# Substitutions in a minibinder against a DUF4136 protein

The target is a DUF4136 domain-containing protein from Cytophagaceae. Its binding site comprises the edge and face of a β-sheet, with adjoining loops and part of a helix.

Target sequence: MKQSFLLLVTLAVIGTACNPKSLVIHSGYAPNYTHLYNTYCIAFDPITAEDTTLQHDIITAEINRQMQVRGFQYTTQNPDMLVFYSLHPDKIKLNTYVKSYRYPEVDYVVDKAFLRKGTLLIQFQDTFMNKTVWQGYAARVSPEGFFDKKAIRTAARNVLLGYHTFSLTYQAQNRERSSF

Starting minibinder, 72 residues: MYLFVDADGRWQVYHRRTRSLTEIPPGPPGVERLRENAVYNPFGDDPDDPASDRDRSYRYDFDFLFDELARR

The predicted pose of the binder on its target:
Amino acid sequence: MKQSFLLLVTLAVIGTACNPKSLVIHSGYAPNYTHLYNTYCIAFDPITAEDTTLQHDIITAEINRQMQVRGFQYTTQNPDMLVFYSLHPDKIKLNTYVKSYRYPEVDYVVDKAFLRKGTLLIQFQDTFMNKTVWQGYAARVSPEGFFDKKAIRTAARNVLLGYHTFSLTYQAQNRERSSF
Amino acid sequence: MYLFVDADGRWQVYHRRTRSLTEIPPGPPGVERLRENAVYNPFGDDPDDPASDRDRSYRYDFDFLFDELARR
Repeated sequence: MKQSFLLLVTLAVIGTACNPKSLVIHSGYAPNYTHLYNTYCIAFDPITAEDTTLQHDIITAEINRQMQVRGFQYTTQNPDMLVFYSLHPDKIKLNTYVKSYRYPEVDYVVDKAFLRKGTLLIQFQDTFMNKTVWQGYAARVSPEGFFDKKAIRTAARNVLLGYHTFSLTYQAQNRERSSF
Repeated sequence: MYLFVDADGRWQVYHRRTRSLTEIPPGPPGVERLRENAVYNPFGDDPDDPASDRDRSYRYDFDFLFDELARR
């Protein structure tokens, strides 16, 4: 009787051990980001487009939902921004360029980040200057997560939550509303 | 020029000079020719691609400088 009770208590403690799946989220704006935009087009990385998977439909739907809530409009006719994204189911190495101040000029040096277990990259590029204005990633999207519709949607959503900018039209409407 | 797939699954070429998109016609000759000569999107133009473990180097062509001051 005591042995059976100890065995059950032991199994219960072991059975509560979790295998948590946590994403690593990072995003940020380019320095001196001051431009306001209204329109965008989604740009899927051609390397990953060869998969022609449901992931494209799910990620596109989430990007569109998040952008439209912020007042942006999708267009292929002279978009203000390109929203690039790519999926990397394997390990990747990201090279970032960080400013390093050296006399007499400013130089950029490469800083490296090693991401494992699947990564979703999203980058907003201004079409007026052809410069990145915002970018982010979700790492540790496990291989199972890439085939799980909820997991990949959650990854895209969590990256895009780091984009806090609203469209020019949305901001103008808010100013008009406050003019009473 | 950038070559990419849009939200509707269409192949597009982005022309930086005119800020315009041109849809690539369906069919192997047009797409093959553009893929052979196009500059692909900025995520994939790193020449240092290691062969042994599928490590891929990606460049942010337009740097994030958000941590720059903290590292001085």

All structures and binding changes described here come from a computational model, not from measurement. Each trial alters the running best, initially the starting design, and every substitution is in the binder.

At the start, binder Val5 pairs backbone to backbone with target Phe44, while binder Tyr2, Phe4, Tyr14 and Leu21 cover the neighbouring surface. A long binder loop and the helix after it reach across the target's sheet.

## The binder's sheet and second helix

Trial 1. Combining Trp11 to Phe, Leu21 to Phe, Arg59 to Asp and Glu68 to Arg is likely, relative to the running best, to be very detrimental to binding. Beforehand, binder Trp11 rests on target Pro46, and binder Leu21 lies against target Cys41, Thr76 and Pro79. The two charged positions make little or no contact. The variant cannot be placed reliably, so its contacts are unknown. A smaller ring at 11 or a bulkier side chain at 21 may spoil the fit, but neither is isolated.

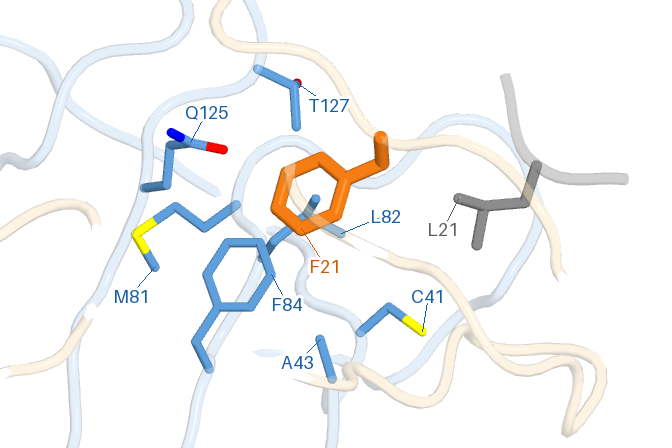
Leu21 to Phe, overlaid on the earlier pose near target Cys41, Ala43 and Leu82, with the old side chain gray, the new one orange and target residues blue. In every panel, a dashed line is a polar contact in that particular model; the text follows the consensus of the predictions, so the two can differ.

Trial 2. Modelling suggests that, with Tyr14 to Phe, Leu21 to Ser, Asp63 to Phe and Arg71 to His, the binder loses much of its affinity. Binder Tyr14 originally meets target Leu82 and hydrogen-bonds to target Asn130 and the Thr127 backbone. Binder Asp63 lies against target Tyr97, and position 71 is free. No dependable arrangement emerges for the variant. Serine at 21 would remove considerable nonpolar surface, one plausible cause among several.

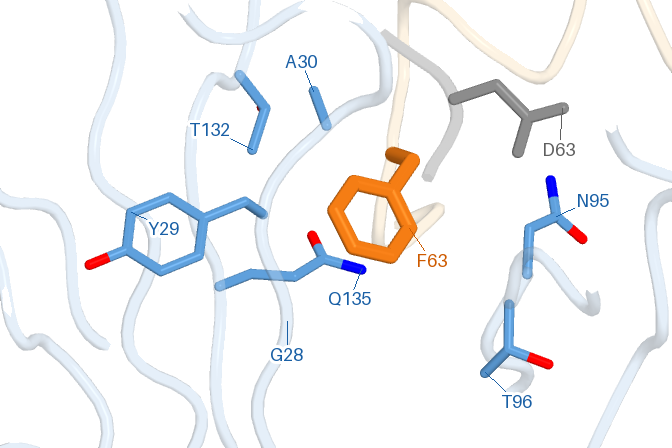
Asp63 to Phe, with target Tyr29, Asn95, Thr132 and Gln135.

Trial 3. Engineered into the running best, Leu21 to Met, Ser57 to Ala, Phe64 to Ala and Phe66 to Leu are predicted to preserve binding. Methionine, flexible and nonpolar, keeps all of leucine's partners. Binder Ala64 gives up contact with target Gly28, Thr132, Trp134 and Gln135, while positions 57 and 66 contribute little. The binder shifts, bringing its Tyr58 and Leu65 onto target Ile47, so the ring at 64 may be either dispensable or compensated for. The starting design remains the running best.

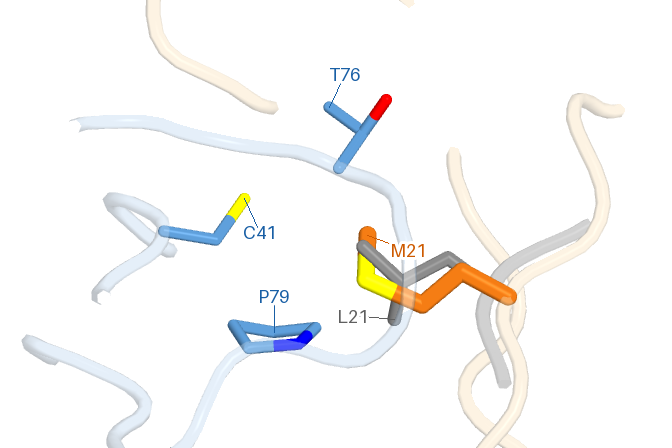
Leu21 to Met, with target Cys41, Thr76 and Pro79.

## The long loop and the strand contacts

Trial 4. For Pro26 to Glu with Ala51 to Leu, the computed verdict is improved binding. Position 26 makes no lasting contact in either form. Binder Ala51 also lacks a partner, but leucine reaches target Asn95, Thr96, Tyr97, Thr132 and Gln135, and its backbone hydrogen-bonds to target Gln123. The binder shifts, and its Asp49 now meets target Lys131 and hydrogen-bonds to Thr132. Leucine probably anchors the loop by covering an aromatic ring and the carbon portions of polar side chains. Both substitutions are carried forward.

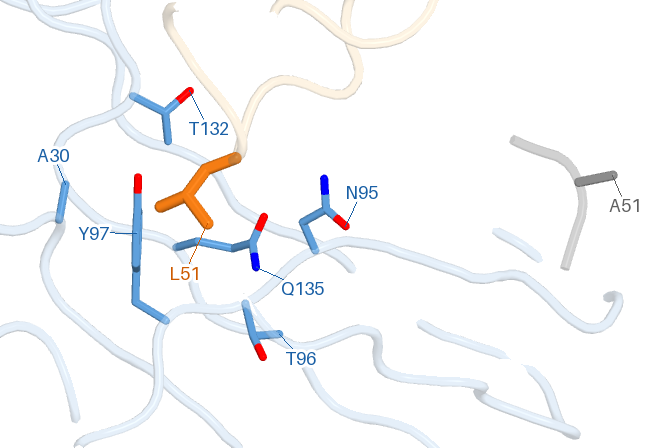
Ala51 to Leu, with the old binder overlaid on the new pose near target Asn95, Tyr97, Thr132 and Gln135.

Trial 5. Tyr14 to Phe with Leu21 to Met is likely neutral for binding, relative to the running best. Binder Phe14 stays against target Leu82 and Thr127 but loses the tyrosine's hydrogen bonds, and binder Met21 again keeps leucine's contacts. Nearby, binder Arg19 trades a hydrogen bond to the target backbone at Thr127 for bonds at Asn78 and Pro79. The hydroxyl at 14 appears expendable here. Neither substitution is kept.

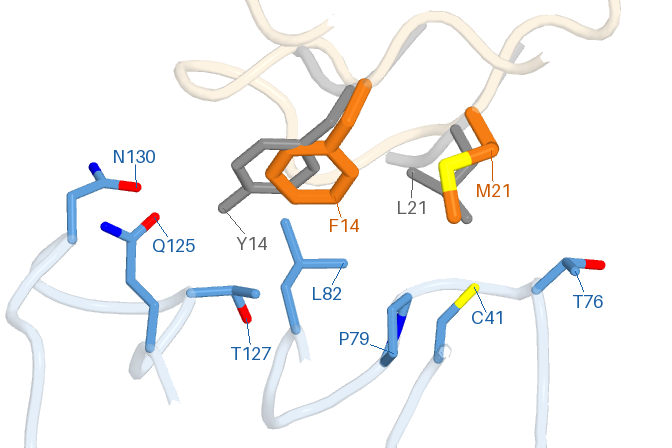
Tyr14 to Phe and Leu21 to Met, with target Cys41, Pro79, Leu82, Thr127 and Asn130.

Trial 6. Modelling suggests that, upon Leu21 to Met, Glu32 to Leu, Leu51 to Ala and Asp53 to Ser, affinity falls sharply. The variant has no trustworthy placement. Losing the well-packed binder Leu51 is the natural suspect, since methionine at 21 has been tolerated, position 32 has no steady partner and position 53 only grazes target Leu121 and Gln123. However, the starting design docks with alanine at 51, so the other changes may contribute. The running best stands.

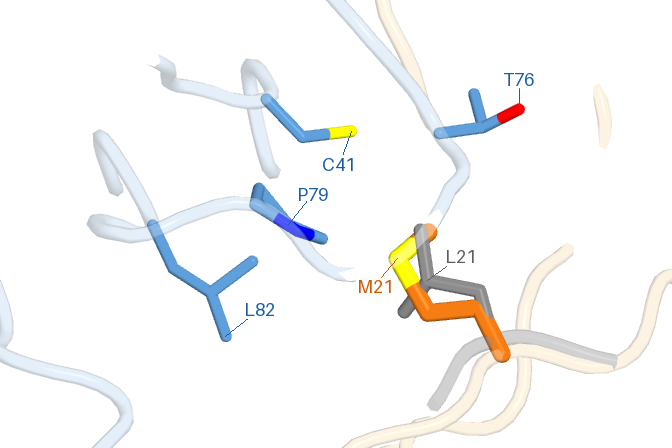
Leu21 to Met, with target Cys41, Thr76, Pro79 and Leu82.

Trial 7. Introduced together, Ser52 to Lys and Asp53 to Ser are expected to leave binding about the same. The original residues only brush the target, at Thr132 and at Leu121 and Gln123 respectively, and their replacements make no lasting contact. Binder Arg56 takes over from binder Arg54 at target Phe84 and Gln123, which may explain the even result. These substitutions are not retained.

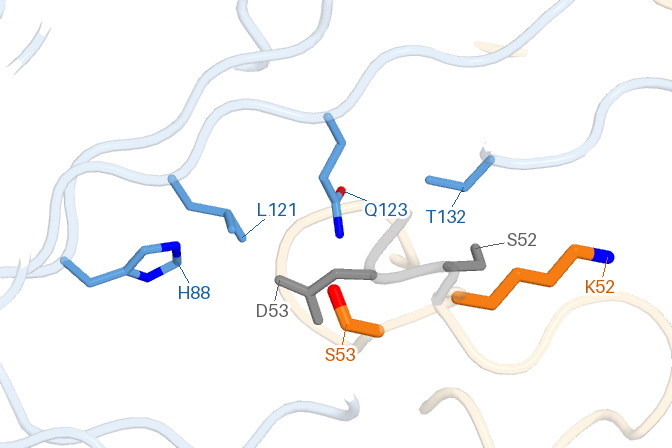
Ser52 to Lys and Asp53 to Ser, with target His88, Leu121, Gln123 and Thr132.

Trial 8. For Ala7 to Ser with Arg35 to Met, the predicted verdict is much worse binding. In the running best, binder Ala7 nestles against target Ile42 and Tyr74, and binder Arg35 hydrogen-bonds to the backbone of target Ile47. The variant's position is uncertain. A hydroxyl may be costly to bury at 7, and methionine cannot donate arginine's side-chain hydrogen bond, so either change could be responsible. Both are discarded.

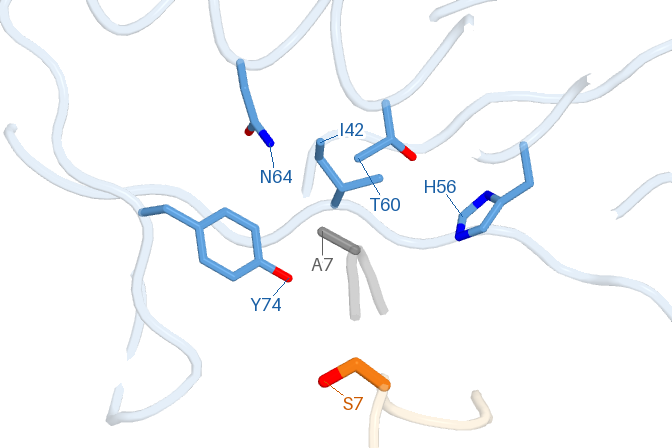
Ala7 to Ser, overlaid on the earlier pose near target Ile42, Thr60 and Tyr74.

## Polar contacts on the target's sheet and loops

Trial 9. Together, Arg16 to Pro, Arg54 to Thr, Asp55 to Thr and Arg72 to Gln are likely to be highly beneficial for binding. Binder Thr55 settles against target Ser86 and hydrogen-bonds to Gln123, whereas the aspartate has no steady partner. Binder Thr54 gives up arginine's contacts with target Phe84, Gln123 and Gln125 and merely skims His88. Position 16 largely withdraws from target Asn130, and position 72 remains free.

Elsewhere, binder Leu3 and Trp11 gain contact with target Ile47, and binder Phe4 with target Phe44. A compact, uncharged hydrogen-bonding group at 55 may help the binder seat more closely, although no substitution can be credited alone. All four enter the running best.

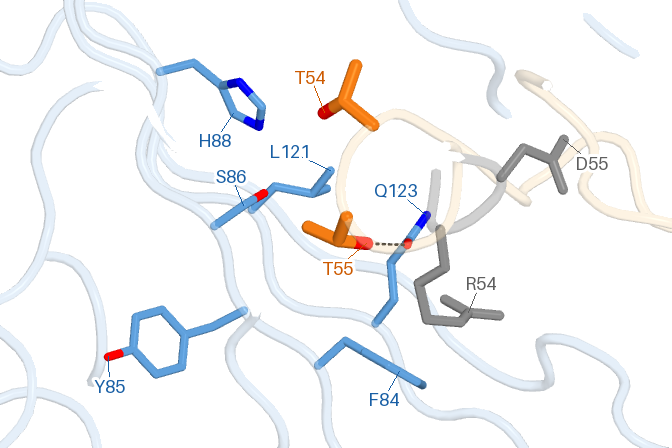
Arg54 to Thr and Asp55 to Thr, with the old binder overlaid on the new pose near target Phe84, Ser86, His88 and Gln123.

Trial 10. Modelling suggests that Leu3 to Phe, Tyr14 to Arg, Asp49 to Gly and Tyr58 to His cause a large loss of affinity. Each original residue touches the target: position 3 at Ile47, 14 at Leu82, Thr127 and Asn130, 49 at Lys131 and Thr132, and 58 at Thr48. The altered binder finds no convincing orientation. Placing a charge beside target Leu82 or removing the aspartate's hydrogen bonds could each be damaging. The running best is unchanged.

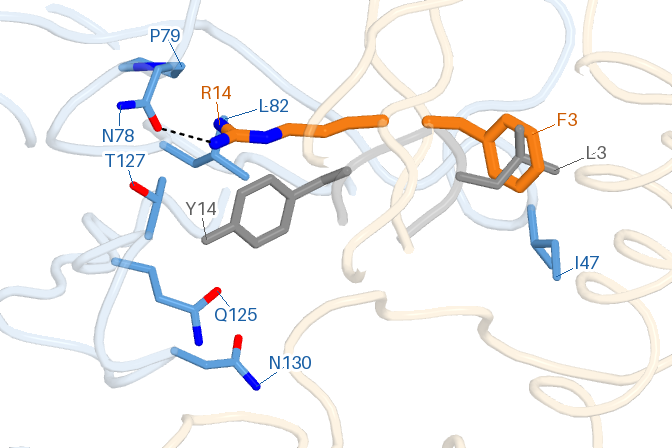
Tyr14 to Arg and Leu3 to Phe, with target Ile47, Leu82, Thr127 and Asn130.

Trial 11. Built into the running best, Asp46 to Glu and Asp49 to Ser are predicted to loosen binding greatly. Binder Ser49 loses the aspartate's packing against target Lys131 and Thr132 and its hydrogen bonds to the latter, only grazing target Asn95. Position 46, previously free, brushes target Asn130. Packing by binder Leu3, Phe4 and Ala7 also diminishes. The carboxylate at 49 probably secures the loop in a way serine cannot, though the change at 46 is not excluded. Neither is kept.

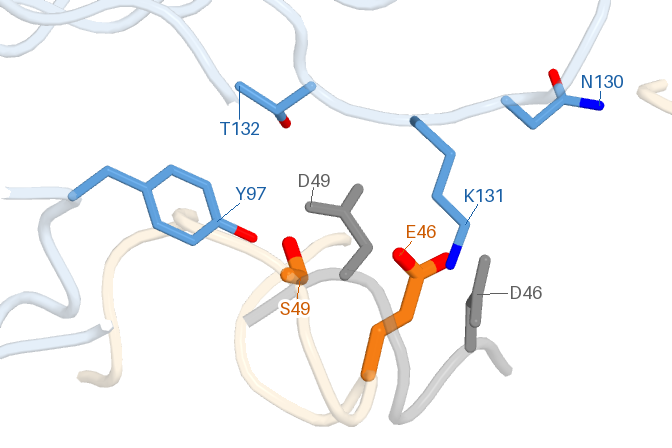
Asp49 to Ser and Asp46 to Glu, with target Tyr97, Asn130, Lys131 and Thr132.

## Nonpolar contacts of the loop and strands

Trial 12. For Tyr14 to Arg with Leu51 to Ile, the modelled verdict is far weaker binding. No reliable complex is available to show new contacts. Isoleucine branches closer to the backbone than leucine and may fit poorly between target Tyr97 and Thr132. However, arginine again replaces the ring beside target Leu82, as in trial 10, and could account for the loss alone. The pair is set aside.

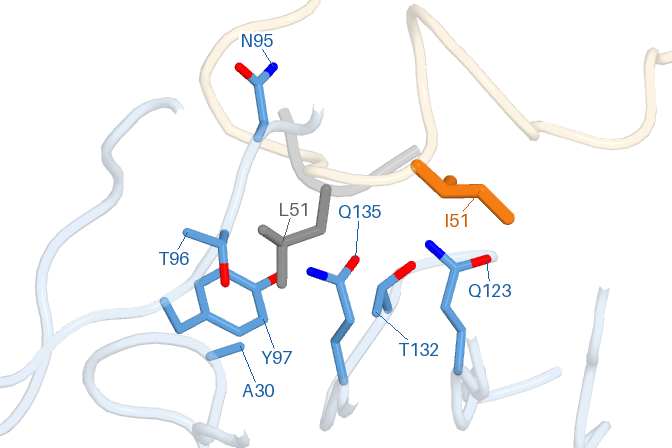
Leu51 to Ile, with target Asn95, Tyr97, Gln123, Thr132 and Gln135.

Trial 13. The combination of Tyr2 to Thr, Phe4 to Leu, Asp6 to Arg and Pro16 to Ser is likely to be strongly detrimental to binding. In the running best, binder Tyr2 covers target Leu82 and Phe84 and hydrogen-bonds to Gln125, while binder Phe4 covers target Cys41, Ala43 and Phe44. The backbone of binder Asp6 bonds to target His56, and position 16 is marginal. The variant cannot be positioned with confidence. Shrinking both aromatic residues plausibly undermines the paired strand, and none of the changes is adopted.

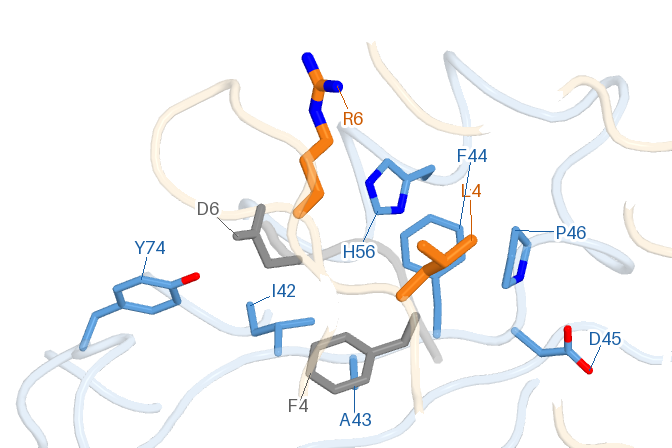
Phe4 to Leu and Asp6 to Arg, with target Ala43, Phe44, Asp45 and His56.

Trial 14. Modelling suggests that, with Tyr2 to Arg, Tyr14 to Phe, Leu21 to Ile and Thr54 to Glu, affinity drops steeply. Binder Arg2 retains target Phe84 but loses Leu82 and Gln125. Binder Phe14 and Ile21 keep their packing partners, although the hydrogen bond to target Asn130 disappears, and binder Glu54 has no steady contact. The binder shifts, its Leu3 and Trp11 leaving target Ile47. Since phenylalanine at 14 is tolerated in trial 5, losing the tyrosine at 2 is a likelier, though unproven, cause. The running best stands.

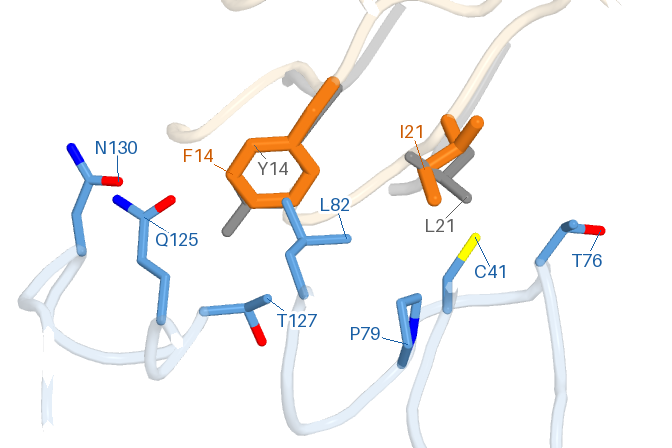
Leu21 to Ile and Tyr14 to Phe, with target Cys41, Pro79, Leu82, Thr127 and Asn130.

Trial 15. Engineered into the running best, Tyr40 to Trp, Leu51 to Phe, Asp53 to Val and Thr54 to Asp are expected to weaken binding severely. Position 40, previously free, gains target Asp45, Ser86 and His88, while positions 53 and 54 remain marginal. Binder Phe51 meets target Pro31 but keeps only Tyr97 of leucine's partners. Binder Asp49 also loses target Lys131 and its bond to the Thr132 backbone. The larger ring at 51 may displace the loop, although the tryptophan could do so too. These substitutions are dropped.

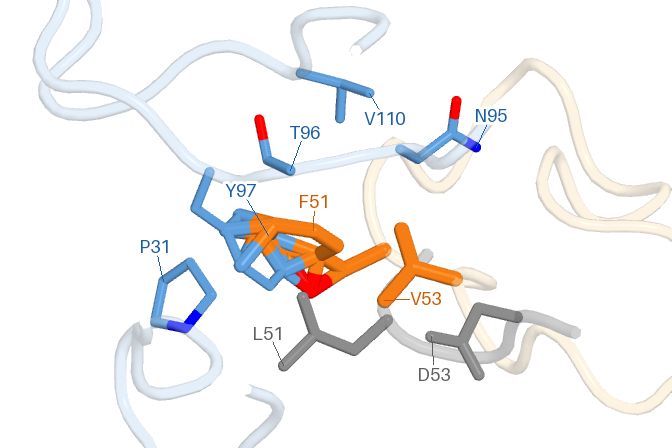
Leu51 to Phe and Asp53 to Val, with the old binder overlaid on the new pose near target Pro31, Asn95 and Tyr97.

## The whole interface

The best design overall is that of trial 9, predicted to bind far better than the start. It carries Arg16 to Pro, Pro26 to Glu, Ala51 to Leu, Arg54 to Thr, Asp55 to Thr and Arg72 to Gln.

Final sequence: MYLFVDADGRWQVYHPRTRSLTEIPEGPPGVERLRENAVYNPFGDDPDDPLSDTTRSYRYDFDFLFDELARQ

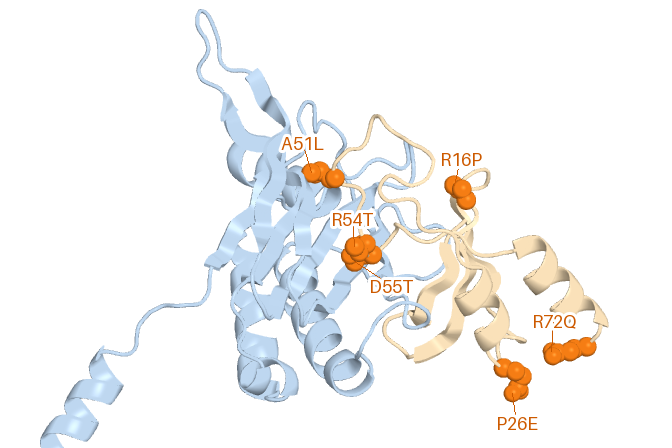
The final complex, with the target pale blue, the binder pale orange and side chains that differ from the start as orange spheres.

The predictions favor a binder strand paired with target Phe44 through binder Val5, supported by aromatic residues at 2 and 4 and a small nonpolar residue at 7. Binder position 14 suits tyrosine or phenylalanine against target Leu82, and position 21 suits leucine or methionine against target Cys41 and Pro79. Binder Trp11 covers target Pro46 and Ile47, while binder Arg19 and Arg35 hydrogen-bond to the target backbone, the former also forming a salt bridge with target Asp80.

In the binder's long loop, the predictions favor aspartate at 49 bonded to target Thr132, leucine at 51 beside target Tyr97, and a small polar residue such as threonine at 55 facing target Gln123. They disfavor designs with arginine at 2 or 14, glycine or serine at 49, or a differently shaped side chain at 51. Because every trial combines substitutions, these preferences for individual positions remain inferences.